# Binder Variants Against Ribosomal Protein uL23

The target is large ribosomal subunit protein uL23 from Mycolicibacterium smegmatis.

Target sequence: ATITDPRDIILAPVISEKSYGLIEDNVYTFVVHPDSNKTQIKIAIEKIFDVKVDSVNTANRQGKRKRTRTGFGKRKSTKRAIVKLAAGSKPIDLFGAPA

Starting minibinder sequence: SALRFYIMLRYLYFFAKREPRIIRDTFFEEIDGLEGESARFVRRVIRDFRMAYNMAESPDSKAFIQMFIDRLERVLRRVEEREAHQ

The predicted pose of the binder on its target:
């Protein structure tokens, strides 16, 4: 598969109490395109959020709770990225006026 | 921590126009998975999505985020019902 746009690489944040707890450590977990690699993910995060990434780790998962109750939960191969932002990186500011 | 989650949601409304169905479906799956979490955590997630709704700049973005809030509230009702039987 061809991945040419950073917006096609990062699909959603992982939403769980575990991933929420990691945010305090400057660690963010995303659902990413299965064909992406660590370098593509790093570049995409840095471009989308204008931040510096320290490291990326990836893991393959069958869908998060696997048994969706309605409609979409056939079989899911998902790839997750665990992204640590660089120490001292300033937070992404989505609340301020566009600069 | 709610601020940082909202930052991740900025990705949602700035990029949803490119691939809205893919983003929608991926978020729906993550949201549906919250049925295994506590009601307290689901309420925290709803609060964060409501903050994202309030920050969104366009009606299209607000409507897009509202779909997720609606789904989260359905999940919350199921979780609260289960906890009430404990």
């Amino acid at each position: 598969a061809t991945i040419t746009d950073p917006r096609d690489i990062i699909l959603a944040p992982v939403i769980s109490e575990k991933s929420y707890g990691l945010i305090e450590d400057n660690v963010y977990t995303f659902v990413v395109h299965p064909d992406s690699n660590k370098t593509q993910i790093k570049i995409a995060i840095e471009k989308i959020f204008d931040v510096k990434v320290d490291s990326v780790n990836t893991a393959n998962r069958q869908g998060k709770r696997k048994r969706t109750r309605t409609g979409f939960g056939k079989r899911k191969s998902t790839k997750r990225a665990i992204v640590k932002l660089a120490a001292g990186s300033k937070p992404i500011d989505l609340f301020g006026a566009p600069a | 921590s709610a601020l940082r989650f909202y930052i991740m949601l900025r990705y949602l409304y700035f990029f949803a126009k490119r691939e809205p169905r893919i983003i929608r479906d991926t978020f729906f799956e993550e949201i549906d998975g919250l049925e295994g979490e506590s009601a307290r955590f689901v309420r925290r997630v709803i609060r964060d999505f409501r903050m994202a709704y309030n920050m969104a700049e366009s009606p299209d973005s607000k409507a897009f985020i509202q779909m997720f809030i609606d789904r989260l509230e359905r999940v919350l009702r199921r979780v609260e019902e289960r906890e009430a039987h404990q």

All structures, and all verdicts on whether binding rises, falls or holds, are computed rather than measured.

## Variant 1

What's the predicted effect of the binder swap E19Q on binding?

Result: Positive, though slightly. E19, in a binder loop, sits near the like-charged target D8, whereas neutral Q19 hydrogen-bonds to it. Relief of repulsion probably explains the gain. This variant becomes the template, the running best on which further swaps are made.

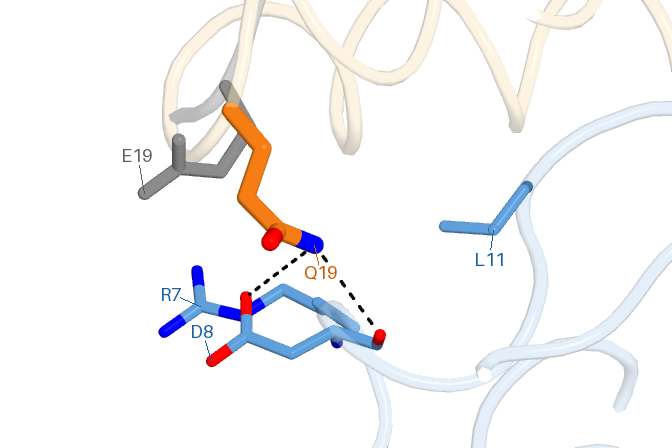
E19Q near target R7, D8 and L11, with the old side chain gray, the new one orange and target residues blue. Here and below, any dashes link polar atoms that lie close in one sampled model; only those that persist from model to model count as bonds in the text.

## Variant 2

Is I23V+D25N+F27M+E57D predicted to improve on the template?

Result: No, it is roughly equal, so the template stays. As the binder shifts, the shorter V23 only grazes target L11, and M27 trades target P13 for I15. Binder positions 25 and 57 make little or no contact.

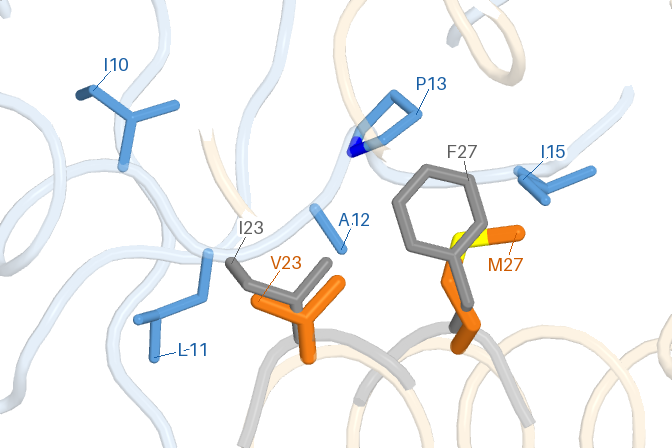
F27M and I23V beside target L11, A12, P13 and I15.

## Variant 3

How does S1M+R18L look for binding?

Result: Poor; predicted binding deteriorates. M1 gains contact with target E24, but L18, on helix 1, cannot keep arginine's salt bridges to target D5 and D8, and the binder shifts. Losing those bridges is the likelier cause, though neither swap is tested alone.

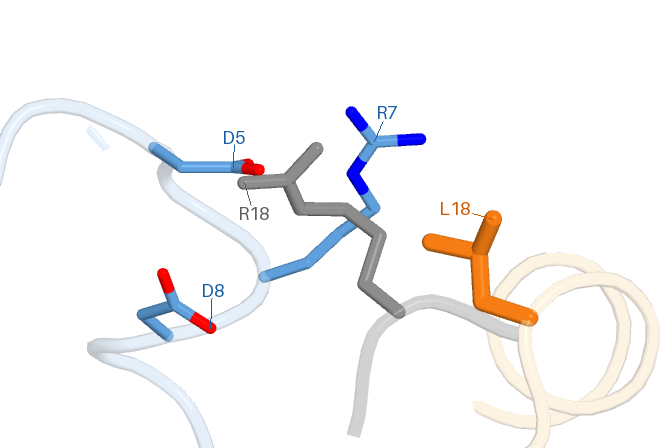
R18L with target D5, R7 and D8.

## Variant 4

Does R4F improve the binder's affinity for the target?

Result: No, predicted affinity is steady. R4, on helix 1, hardly reaches target Y28, while F4 lies against target I23, Y28 and I92. An aromatic ring suits this hydrophobic patch, yet the added contact alone brings no clear gain.

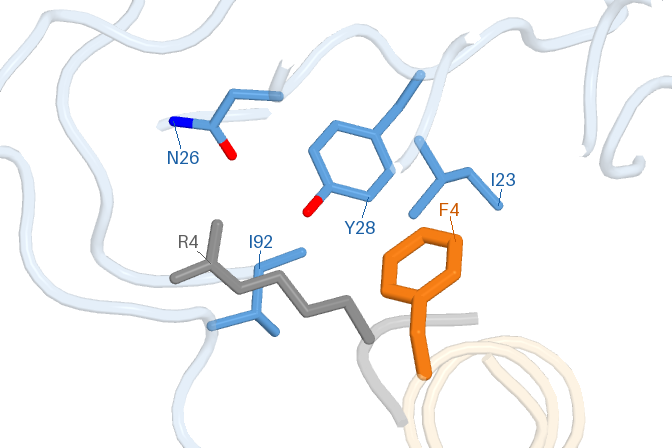
R4F among target I23, Y28 and I92.

## Variant 5

What's the likely effect of E29N?

Result: Likely no real change in predicted binding. On helix 2, E29 only brushes target T78. N29 hydrogen-bonds to target R67 and meets K64 and K74, but these contacts apparently add little.

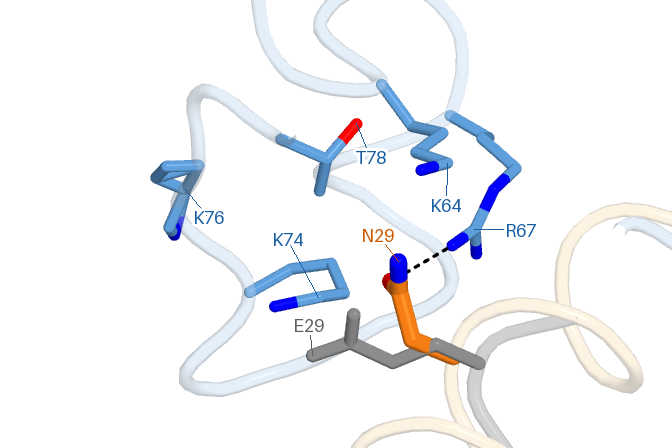
E29N near target K64, R67, K74 and T78.

## Variant 6

Does F5Y make the binder–target association less stable?

Result: No, modelled stability is about the same. With the added hydroxyl, the binder settles differently, and this helix 1 ring moves from target Y20 to L94. The template still carries only E19Q.

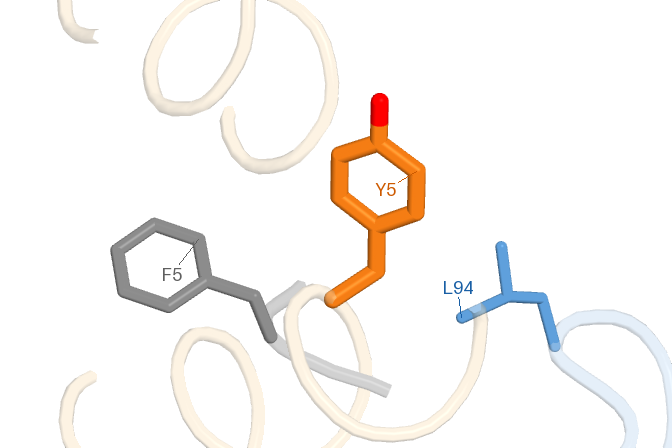
F5Y beside target L94, with the old binder overlaid on the new pose.

## Variant 7

What's the predicted effect of F5M+F15A on binding?

Result: Negative, probably. The binder shifts, though M5 retains contact with target Y20. F15, on helix 1, covers target R7, I10 and I48, whereas A15 scarcely reaches R7. That lost packing may be the cost.

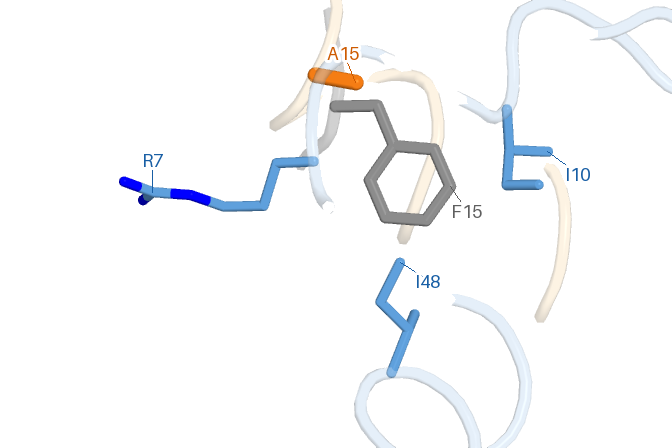
F15A facing target R7, I10 and I48.

## Variant 8

Is R4F+I7A+F27M+G33D predicted to improve on the template?

Result: Yes, an improvement, and it becomes the template. The binder repositions, and F4 nestles among target P13, I23, Y28, F30 and I92, where R4 only grazes Y28. The small A7 leaves target I92 and L94 for D93, M27 keeps target A12 and P13, and D33 adds a salt bridge to target R61.

Since R4F alone is neutral, the gain seems to need at least one of its companions. Trimming binder position 7 may let the ring seat more fully, but no single swap can be credited.

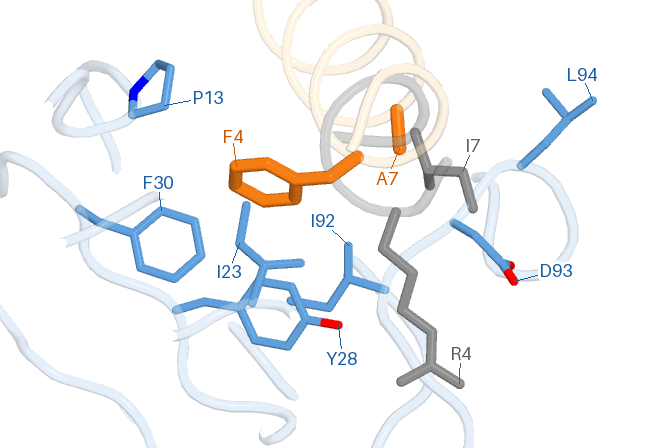
R4F and I7A with target P13, I23, Y28, F30, I92 and D93.

## Variant 9

How does R10E look for binding?

Result: Unremarkable, with predicted binding unchanged. R10, on helix 1, merely skims target A97 and P98, and E10 has no lasting contact. The position seems too peripheral for charge reversal to matter.

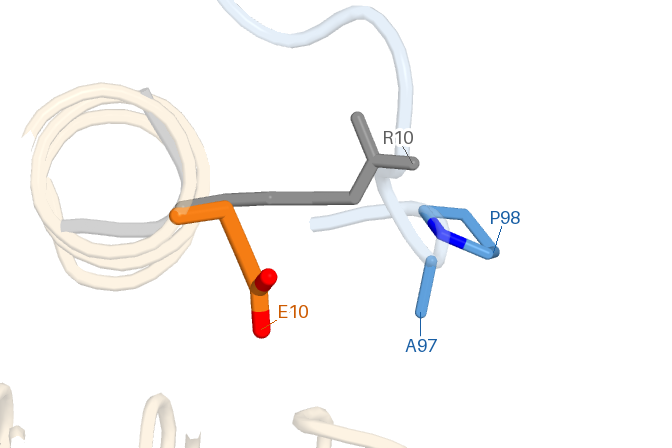
R10E near target A97 and P98.

## Variant 10

Does F15V+V45W improve the binder's affinity?

Result: No, predicted affinity drops. V15 keeps target R7 but loses P98. On helix 3, W45 meets the same target I15 and Y20 as valine, while binder F4 loses target P13 and I23. Tryptophan's bulk may disturb the fit, though F15V could contribute.

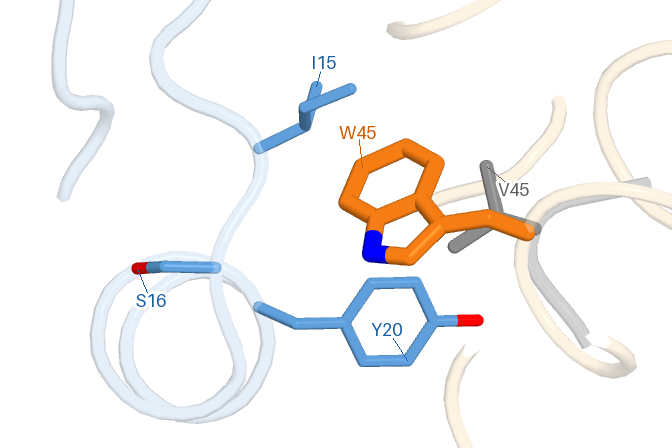
V45W against target I15, S16 and Y20.

## Variant 11

What's the likely effect of L3R?

Result: Likely no real change in computed binding. L3, early in helix 1, lightly touches target D93 and L94. R3 rests on both and forms a salt bridge with D93, a gain perhaps offset by the cost of desolvating the charges.

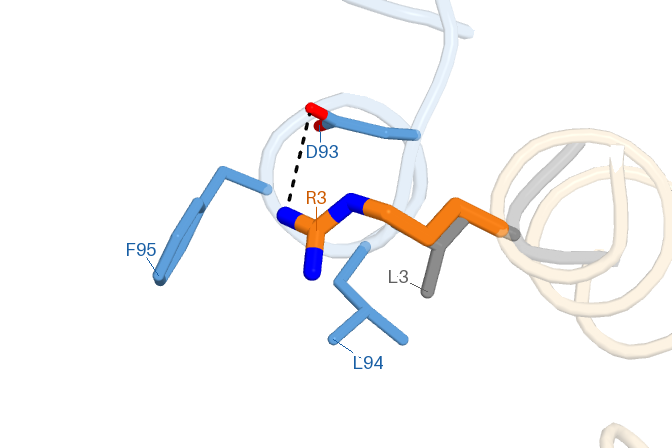
L3R beside target D93, L94 and F95.

## Variant 12

Does F5M+F15A, made on the current template, make the association less stable?

Result: No, the modelled association becomes more stable, and both swaps join the template. M5 keeps target Y20 but gives up P13, while A15 loses target P98 and most contact with R7. These contacts do not explain the gain.

The same pair is probably harmful in variant 7. There, binder F15 has contacts with target I10 and I48 to lose. Here they are already gone, so removing the ring may cost less.

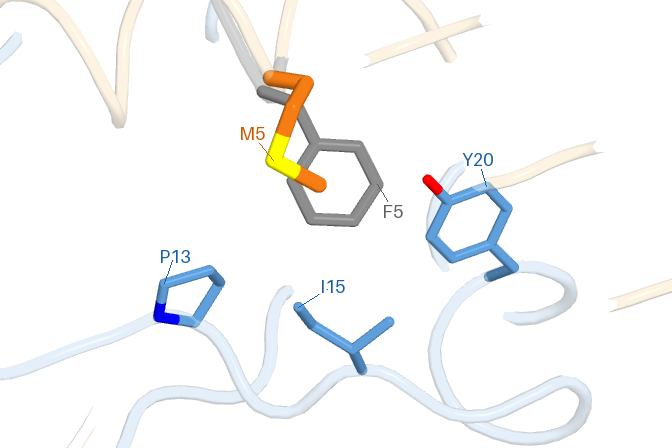
F5M with target P13, I15 and Y20.

## Variant 13

What's the predicted effect of A15W+V45M on binding?

Result: Negative. W15 adds packing against target R7 and I48, and M45 adds target Y20. However, binder F4 loses target F30, and binder R18 loses its salt bridge to target D5. The larger side chains may displace more useful contacts.

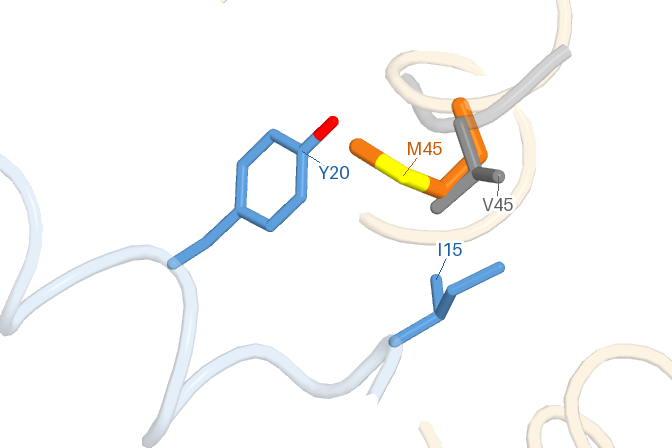
V45M beside target I15 and Y20.

## Variant 14

Is A7R+R10E+Q19L+E29N predicted to improve on the template?

Result: No, it is roughly equal. Binder R7 leaves target D93 and hydrogen-bonds to the backbone of target F49 and I92, while N29 trades target K76 for a hydrogen bond to R75. L19 loses the hydrogen bond to target D8, and position 10 stays unengaged. Gains and losses may cancel.

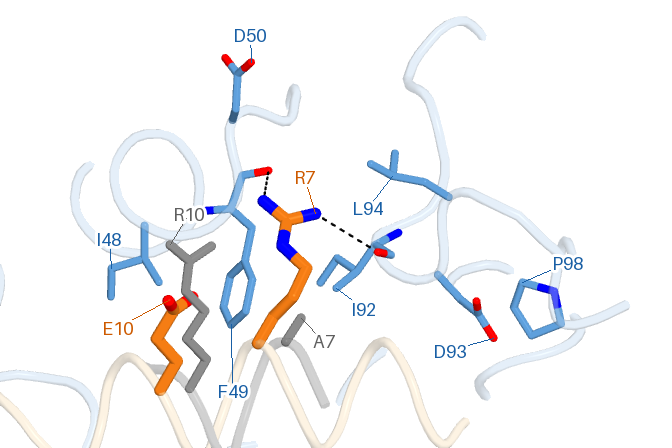
A7R and R10E near target F49, I92, D93 and P98.

## Variant 15

How does R44M+D70K look for binding?

Result: Unremarkable; predicted binding holds. M44, on helix 3, has less contact with target Y20 than arginine does, apparently at little cost. Binder position 70, on helix 4, makes no consistent contact with either charge.

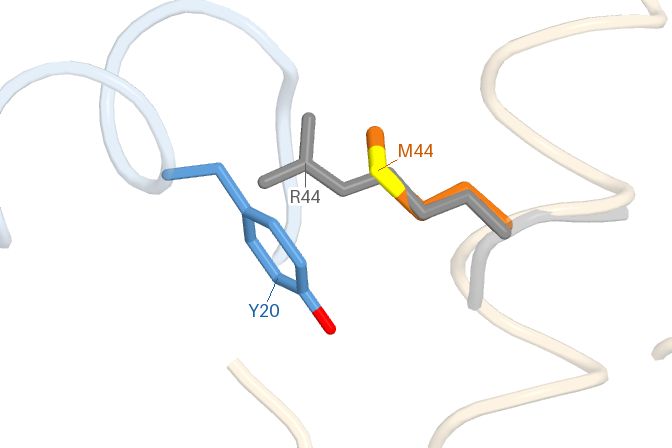
R44M next to target Y20.

## Variant 16

Does Q19R+I23V improve the binder's affinity?

Result: No, computed affinity drops. R19 replaces glutamine's hydrogen bond to the backbone of target D8 with a salt bridge. V23 only grazes target L11, which binder I22 also loses. Reduced cover of L11 may hurt, but variant 2 tolerates I23V, so Q19R or the changed template may matter too.

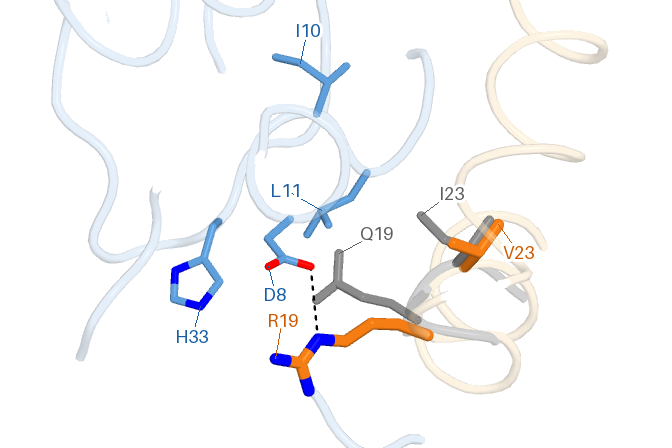
Q19R and I23V with target D8, I10 and L11.

## Variant 17

What's the likely effect of F4V+T26L?

Result: Likely no real change in predicted binding. V4 keeps target I23 and Y28 and adds D93, but loses P13, F30 and I92. L26 keeps target L11 and V31 but loses A12. In this pairing, the ring at binder position 4 appears dispensable.

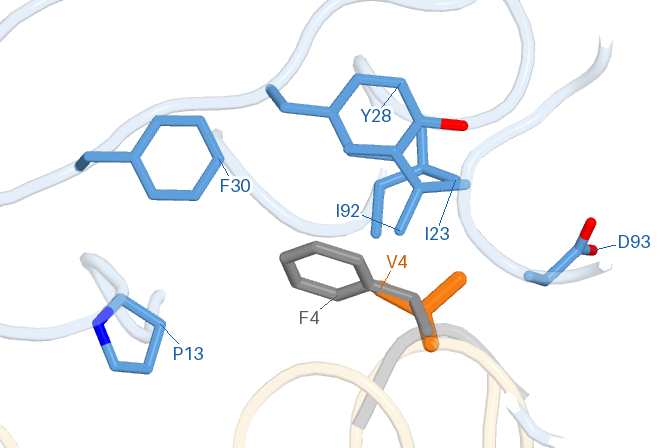
F4V among target P13, I23, Y28, F30 and I92.

## Variant 18

Does I22W+E30S make the association less stable?

Result: No, predicted stability is about the same. On helix 2, W22 extends beyond target L11 to H33, P34 and K76. S30 hydrogen-bonds to the target backbone at P13, where E30 uses I15, so one polar contact may substitute for another.

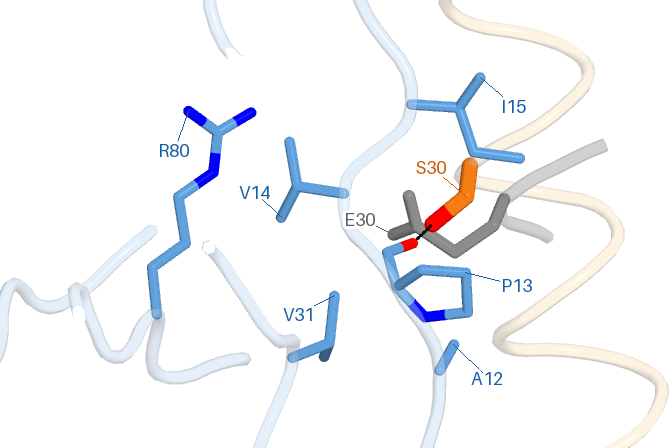
E30S near target P13, I15 and V31.

## Variant 19

What's the predicted effect of E29N+R44M on binding?

Result: Neutral, so the template stays. N29 leaves target K76 to hydrogen-bond with R75, and M44 still lies against target Y20. Neither binder position seems to need its charge.

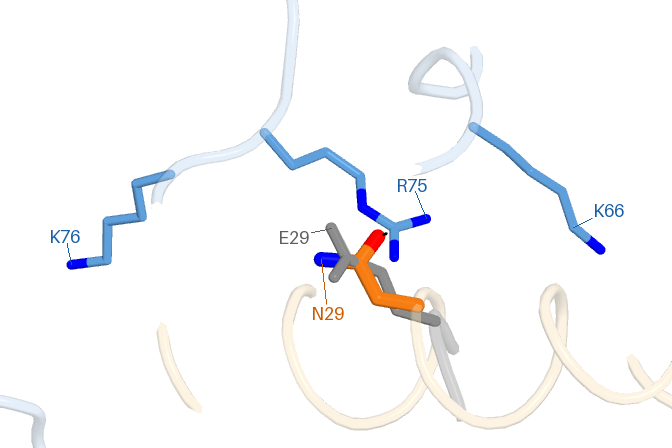
E29N with target K66, R75 and K76.

## What the target wants from a binder

The best design is variant 12, which carries R4F+F5M+I7A+F15A+E19Q+F27M+G33D. It is predicted to bind far better than the start, with a confidently modelled interface.

Final sequence: SALFMYAMLRYLYFAAKRQPRIIRDTMFEEIDDLEGESARFVRRVIRDFRMAYNMAESPDSKAFIQMFIDRLERVLRRVEEREAHQ

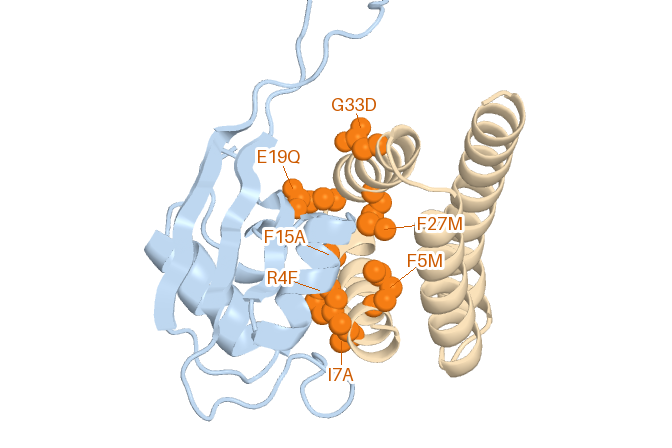
The final complex, with the target pale blue, the binder pale orange and side chains that differ from the start as orange spheres.

The predictions favor a broad, mostly hydrophobic face across three binder helices. On helix 1, F4 and M8 cover the patch around target P13 and F30, though valine at position 4 is tolerated alongside T26L. On helix 2, I22, I23, T26 and M27 follow the target strand from L11 to P13. On helix 3, F41, V45 and F49 gather around target I15 and Y20, and binder D48 hydrogen-bonds to that tyrosine.

Beside the acidic target D5 and D8, the predictions favor arginine at binder position 18 and, slightly, glutamine over glutamate at 19. Methionine at 5, alanine at 7 and 15, and aspartate at 33 are supported only in combination. Binder positions 3, 10, 29 and 44 tolerate the swaps tried.

The predictions disfavor the variants that remove the R18 salt bridges, pair Q19R with a shorter residue 23, or enlarge V45 while changing position 15. Extra contacts alone do not ensure better predicted binding, and the same swaps can fare differently on different templates.